The target is acyl-homoserine-lactone synthase from Tepidicaulis.

Target sequence: MLDYVTRGLHLIPGSPLDEYHQLRYKLYIEQEGWDVPHIDGREYDQFDTPKASYLLCRNDETGRVIGGVRILRTTDPYMLKDIWPDMLDIPAPEAEDIWEGSRFHADPGLAPEDRRKALQELSAGLYELTYRFGVNKLFFVMPPRLAKSWFDSGLPFEMLGSEKHFNTGPAVAGWLLCTLEARELAHAFYGRTPEIHGLEEALEAAA

Starting binder sequence: MDPFDQFSKEQLREIGELIKEYLGIDDEEVDDINKTYKTFLKYQDKMEKLPGQVYLEMEMKMLKIVNKK

Folding the sequences together gives this model.
Amino acid sequence: MLDYVTRGLHLIPGSPLDEYHQLRYKLYIEQEGWDVPHIDGREYDQFDTPKASYLLCRNDETGRVIGGVRILRTTDPYMLKDIWPDMLDIPAPEAEDIWEGSRFHADPGLAPEDRRKALQELSAGLYELTYRFGVNKLFFVMPPRLAKSWFDSGLPFEMLGSEKHFNTGPAVAGWLLCTLEARELAHAFYGRTPEIHGLEEALEAAA
Amino acid sequence: MDPFDQFSKEQLREIGELIKEYLGIDDEEVDDINKTYKTFLKYQDKMEKLPGQVYLEMEMKMLKIVNKK
């Protein structure tokens, strides 16, 4: 099941958003050894403010967060513009219909099948979310293997610069084209249209 | 249920002092945070205007307070 969290309160221990920050620590600090801010088993950065929103995947049986993605508006501060503008062959976009995704992952402790399903649910949810908000492009910095996987599956993705090598591995900047066809493919890969809790409330607040 | 019900009065007092410090407010009307989450939300829009690095610094101090038990 998916939750869309807007203006989330990060300081509530045991909340779904707190569980997401603990998963970020498990992956990026414990497993990958990234040199980024963290405290008490949670990973945070300067973009985890009330301006951020989050799509969280929860296990249907336990209710625990097993994956998620952070969403930033390109009209606000965002990672690619503020940290890595050199990855782009174009000026960093600032547009109401372009969002940035970051910290997209599933729990590295899941069995491979369960991890794949969580990532498919999150992907289907992202295309549903962008459709509902009228977002045309979703920016990511991602490993080249993930970009190739999107391309090979028929999901439209455009590279916006050359591959760059970080201490954490290679990455490329690009955007997902949020077309109706892409949305249909992502729903088919997951097996259904995802249900997103909190979406209608967020749409009403934005109106 | 109010998410702030899990915090002690001392934790809520310390959070309130951080909010006053980072927002530069000397407002005696900074409500006792042990009352409601709604009181905290009055300041969230102002905290949102802080630069992201300053917000991160403030939030890490708050997280230390709420993880103290």

All structures and effects on binding described here come from computation, and none has been measured.

The first step, Q6L, is expected to reduce affinity. Gln6 lies in the binder's N-terminal loop and only grazes the target's Ile12 and Pro13. Leucine is more hydrophobic, but it comes no closer to them. Meanwhile the binder's Phe4 loses contact with the target's Ile12, and the binder's Val66 with the target's Pro13. The mutation appears to disturb neighboring contacts while adding nothing of its own, and the starting design remains the baseline.

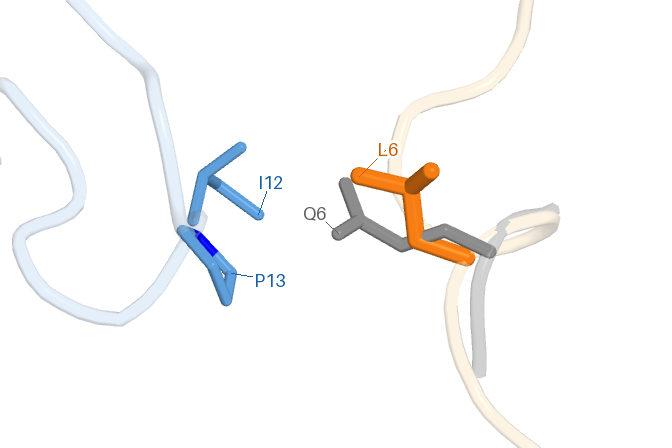
Q6L beside the target's Ile12 and Pro13, with the old side chain in gray, the new one in orange and target residues in blue. Dashes in these pictures mark polar contacts in a single prediction; the text counts only contacts that most of the models share.

The next step pairs L56I with E59R in the binder's third helix, and the result is a large predicted loss. In the baseline, Leu56 nestles among the target's Pro37, Tyr44, Asp45 and Gln46, while Glu59 rests against the target's His10. The mutant cannot be placed on the target with confidence, so its contacts cannot be read. Isoleucine branches closer to the backbone than leucine and may fit that site poorly, and arginine brings a longer side chain of opposite charge. Either or both could be responsible, and neither is kept.

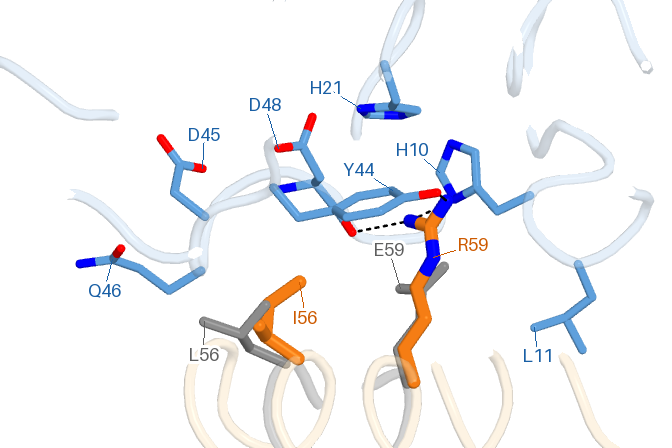
L56I and E59R with the target's His10, Leu11, His21, Tyr44, Asp45, Gln46 and Asp48.

P3A, near the start of the binder, gives a predicted loss. Pro3 touches the target's Ile12, and alanine does too, so the contacts alone do not explain the result. One possibility is that proline's ring holds the loop in a useful shape that the more flexible alanine cannot maintain. Proline stays.

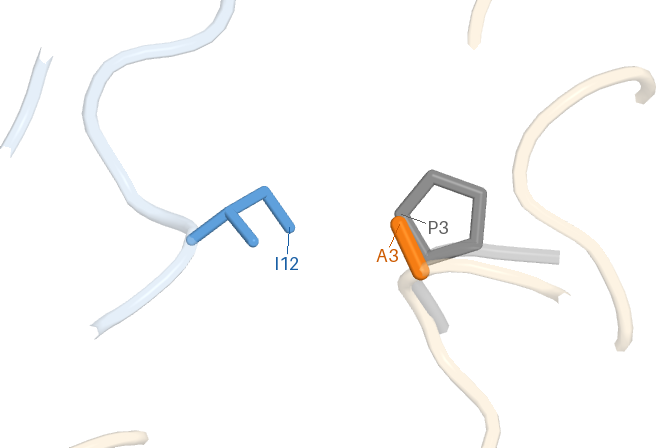
P3A next to the target's Ile12.

On its own, E59I is expected to enhance affinity. The binder's Glu59 lies against the target's His10 without forming a salt bridge. Isoleucine preserves that contact and also reaches the target's Leu11, which is already bordered by hydrophobic binder residues such as Phe7, Phe40, Met62 and Leu63. The likely benefit is that a nonpolar side chain extends this cluster, replacing a carboxylate that would be costly to shield from water. The design with Ile59 becomes the baseline.

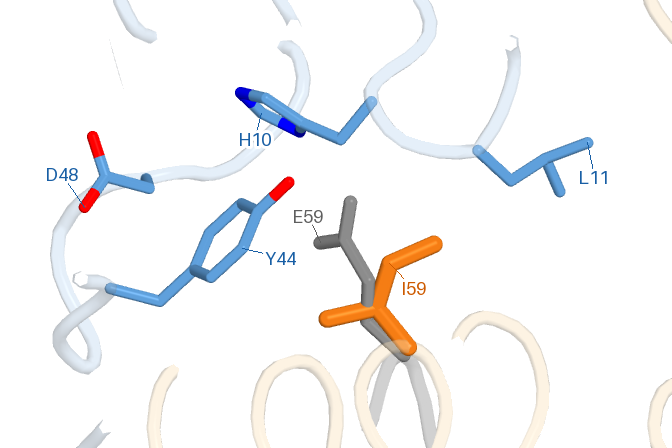
E59I among the target's His10, Leu11, Tyr44 and Asp48.

With F4N, back in the N-terminal loop, the predicted loss is large. The baseline's Phe4 spreads its ring over the target's Leu9, Leu11 and Ile12, whereas the small, polar asparagine finds no lasting hold on the target. The binder's Phe7 also comes away from Leu11 and Ile12 of the target. New contacts do appear, from the binder's Tyr37 to the target's Ile12 and through a hydrogen bond from the binder's Tyr55 to the target's His10, but they evidently fail to compensate. Phe4, which is retained, seems to anchor the loop on this hydrophobic stretch.

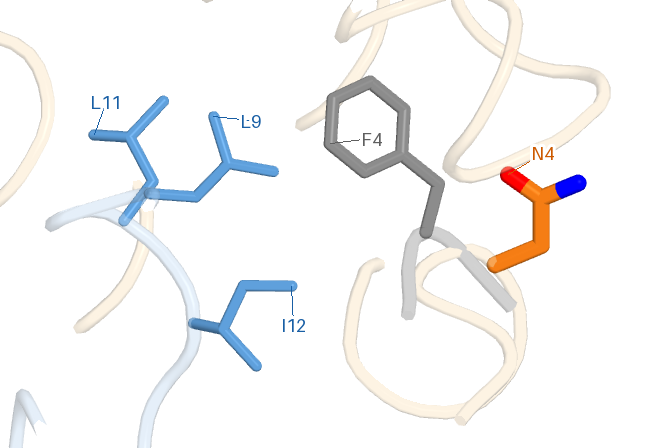
F4N with the target's Leu9, Leu11 and Ile12.

Y37L, in the binder's second helix, leaves predicted affinity essentially unchanged. Tyr37 leans on the target's Leu9, and the shorter leucine only just reaches it. Weakening this contact has no evident cost, perhaps because the binder's Phe4 and Phe40 also cover that leucine. With nothing gained, the baseline keeps its tyrosine.

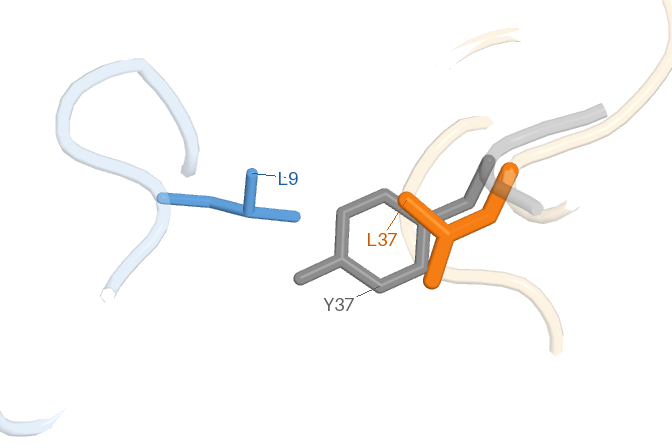
Y37L beside the target's Leu9.

Further along the same helix, Q44V is predicted to be about neutral. The binder's Gln44 hydrogen-bonds to the backbone of the target's Arg7 and lies against both that residue and Pro50. Valine cannot make the hydrogen bond, but it keeps the other contacts and adds the target's Leu9. Elsewhere, the binder's Tyr37, Leu41 and Tyr55 gain contacts with the target's Ile12, Leu9 and His10, respectively, while the binder's Ile59 loses the target's Leu11. These exchanges appear to cancel, and the mutation is not adopted.

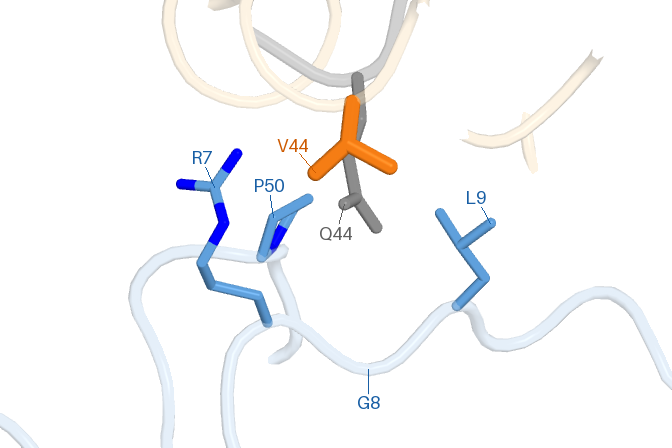
Q44V with the target's Arg7, Gly8, Leu9 and Pro50.

E48D shortens an acidic side chain in the second helix and is expected to reduce affinity. The binder's Glu48 forms a salt bridge with the target's Arg7 and also lies along the target's Pro50 and Lys51. Aspartate keeps the salt bridge but no longer reaches the other two residues. The binder's Asp45 loses its own salt bridge to Arg7, and the binder's Phe40 and Gln44 lose nonpolar contact with the target's Leu11 and Arg7, respectively. Charge alone seems insufficient here, since the shorter acid may have to shift its surroundings to meet the arginine.

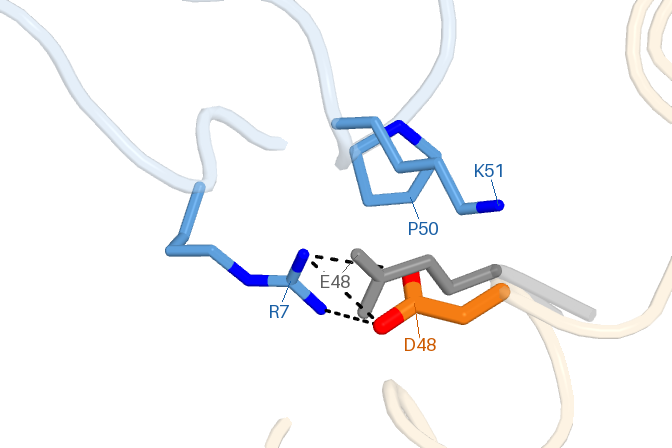
E48D near the target's Arg7, Pro50 and Lys51.

At the same position, E48W brings a predicted loss. Tryptophan lies against the target's Arg7, Pro50 and Lys51, but it has no charge with which to form the salt bridge, and the binder's Gln44 again loses its nonpolar contact with Arg7. Aspartate offers the charge without the reach, and tryptophan the reach without the charge. Together they suggest that glutamate suits this site because it supplies both, and Glu48 remains in the baseline.

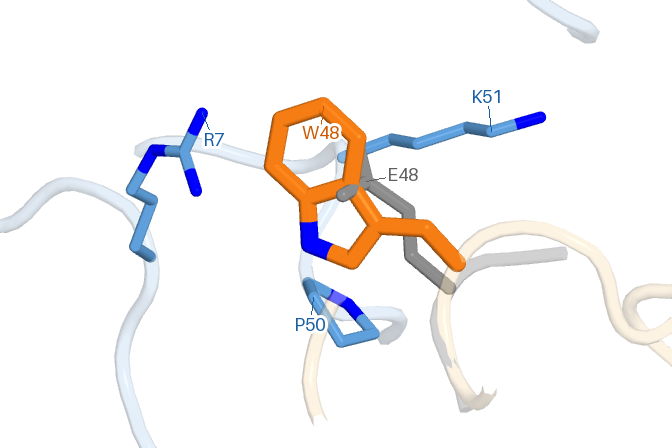
E48W near the target's Arg7, Pro50 and Lys51.

No appreciable change in affinity is expected from Q44N. Like the glutamine it replaces, the binder's Asn44 hydrogen-bonds to the backbone of the target's Arg7 and touches the target's Pro50. It gives up the nonpolar contact with Arg7, while the binder's Tyr37 picks up the target's Ile12. The position thus tolerates both a shorter amide and a small hydrophobic residue, with no predicted advantage from either. The baseline is unchanged.

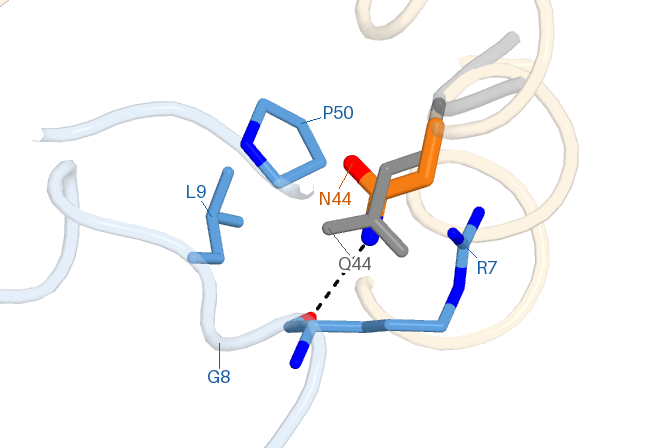
Q44N with the target's Arg7, Gly8, Leu9 and Pro50.

The following step, F7M in the N-terminal loop, is expected to reduce affinity. The binder's Phe7 spans the target's Leu11, Ile12 and Pro13, but methionine settles against none of them. The binder's Phe4 also loses the target's Ile12, although the binder's Tyr37 gains it. Methionine is hydrophobic and fairly large, so the result suggests that shape matters: a flexible chain is a poor substitute for a flat, rigid ring on this surface. The mutation is dropped.

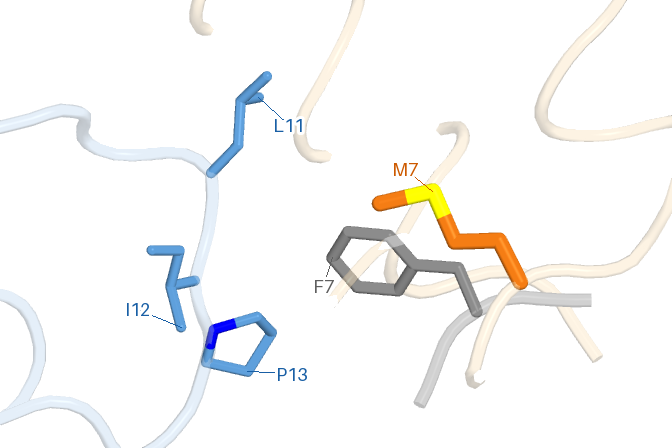
F7M beside the target's Leu11, Ile12 and Pro13.

For F7V, a large loss is predicted. Valine likewise makes no persistent contact with the target, and the disruption spreads further. The binder's Phe4, Ile59 and Val66 separate from the target's Ile12, Leu11 and Pro13, respectively. A side chain this small probably leaves a gap where the binder's loop and third helix meet the target. Both replacements point to a need for aromatic bulk, and Phe7 stays.

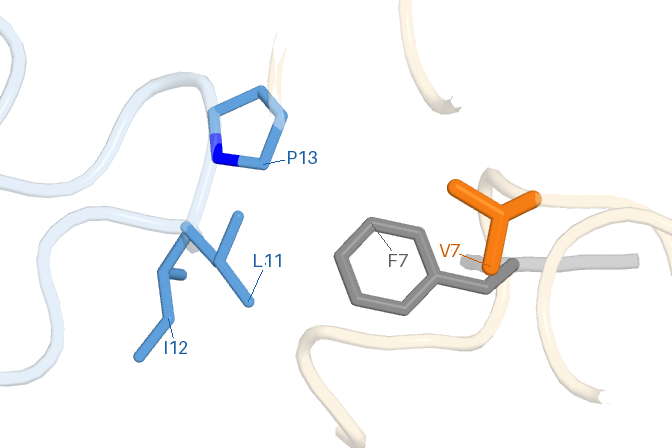
F7V beside the target's Leu11, Ile12 and Pro13.

N67L, near the end of the third helix, yields a predicted gain. The binder's Asn67 only skims the target's Pro13, Asp40 and Arg42, whereas leucine sits firmly against them. Although two of these residues are charged, their side chains have nonpolar carbons that leucine can cover along with the proline ring. Leucine also favors helix more than asparagine does, which may help. The benefit comes even though the binder's Phe7 loses contact with the target's Leu11 and the binder's Gln44 loses nonpolar contact with the target's Arg7. Leu67 joins Ile59 in the baseline.

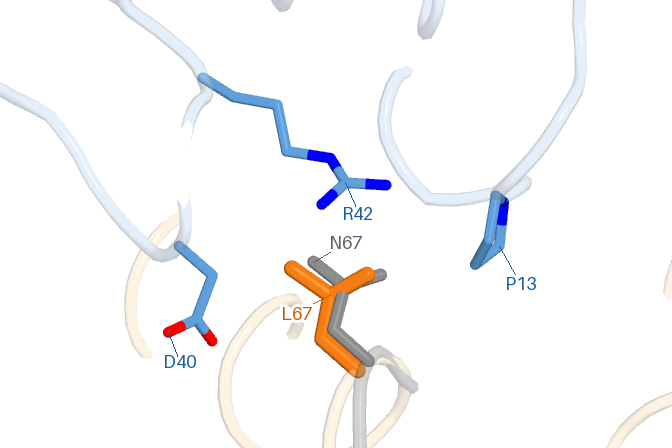
N67L with the target's Pro13, Asp40 and Arg42.

Made together in the second helix, F40Y and Q44Y are expected to enhance affinity. The binder's Tyr40 contacts the target's Leu9 and Leu11, just as phenylalanine does. The more visible change is at binder position 44, where tyrosine keeps the hydrogen bond to the backbone of the target's Arg7 and adds one to the backbone of Gly8. Its ring also lies against the target's Arg7, Leu9 and Pro50. Tyrosine thus combines the polar role of asparagine with the nonpolar coverage of valine, neither of which helps alone. This is a plausible source of the gain, but the two mutations are not tested separately, so neither can be given the credit. Both are carried into the baseline.

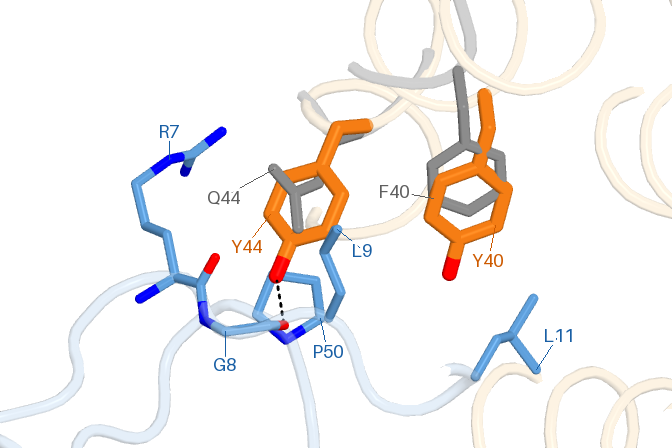
F40Y and Q44Y with the target's Arg7, Gly8, Leu9, Leu11 and Pro50.

V66F, in the third helix, leads to a predicted loss. The binder's Val66 rests on the target's Pro13, while phenylalanine contacts the target's Leu11 instead. The binder's Leu41 gains a contact with the target's Leu9, but this does not make up the difference. Because Leu11 is already well surrounded, the larger ring may add little there while giving up a useful fit against the proline. Valine is retained.

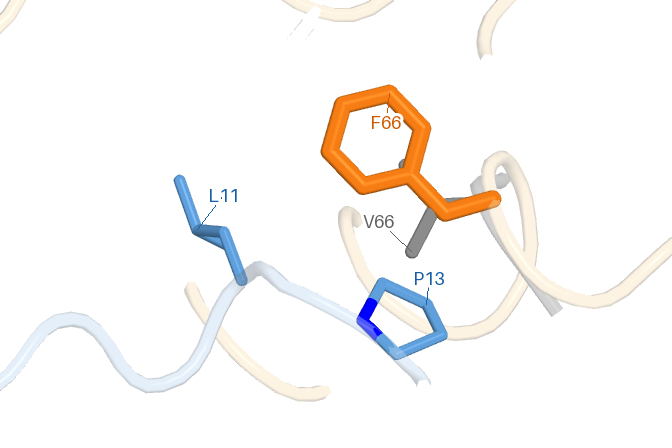
V66F near the target's Leu11 and Pro13.

The best design overall carries F40Y, Q44Y, E59I and N67L. It is expected to bind much more strongly than the starting design, and its interface is modelled with confidence.

Final binder sequence: MDPFDQFSKEQLREIGELIKEYLGIDDEEVDDINKTYKTYLKYYDKMEKLPGQVYLEMIMKMLKIVLKK

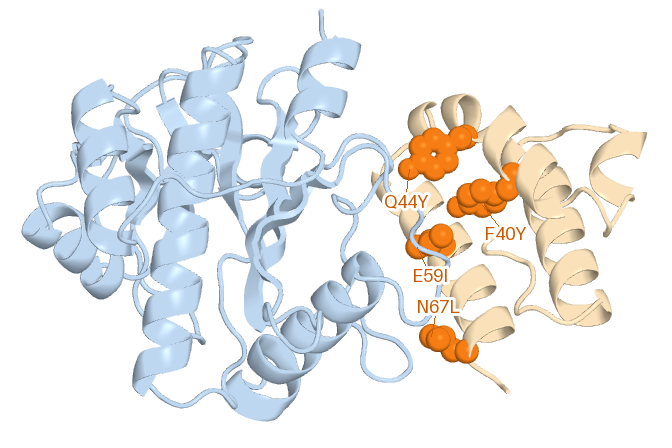
The final complex, with the target in pale blue, the binder in pale orange and the side chains that differ from the start as orange spheres.

The predictions favor a binder that covers the target's loop from Leu9 to Pro13 with well-fitted hydrophobic side chains. On the binder, that means phenylalanine at positions 4 and 7, proline at 3, isoleucine at 59 and a compact valine at 66, with Met62 and Leu63 also bordering the target's Leu11. Leucine at binder position 67 extends the interface to the target's Asp40 and Arg42. The binder's Leu56 and Met60 contact the target's Pro37 and its neighbors, though neither is tested alone.

Around the target's Arg7, the predictions favor polar interactions backed by close packing. The binder's Asp45 and Glu48 supply salt bridges, with glutamate long enough to reach the target's Pro50 and Lys51. Tyrosines at binder positions 40 and 44 are favored as a pair, covering the target's Leu9 while the latter hydrogen-bonds to the target backbone. Binder position 37 tolerates leucine as well as tyrosine.

The changes predicted to cost the most are a small polar residue at binder position 4, a small aliphatic one at 7, and L56I combined with E59R. The predictions also argue against shortening Glu48 or trading its charge for bulk, and against assuming that more hydrophobic surface always helps, as leucine at 6 and phenylalanine at 66 illustrate.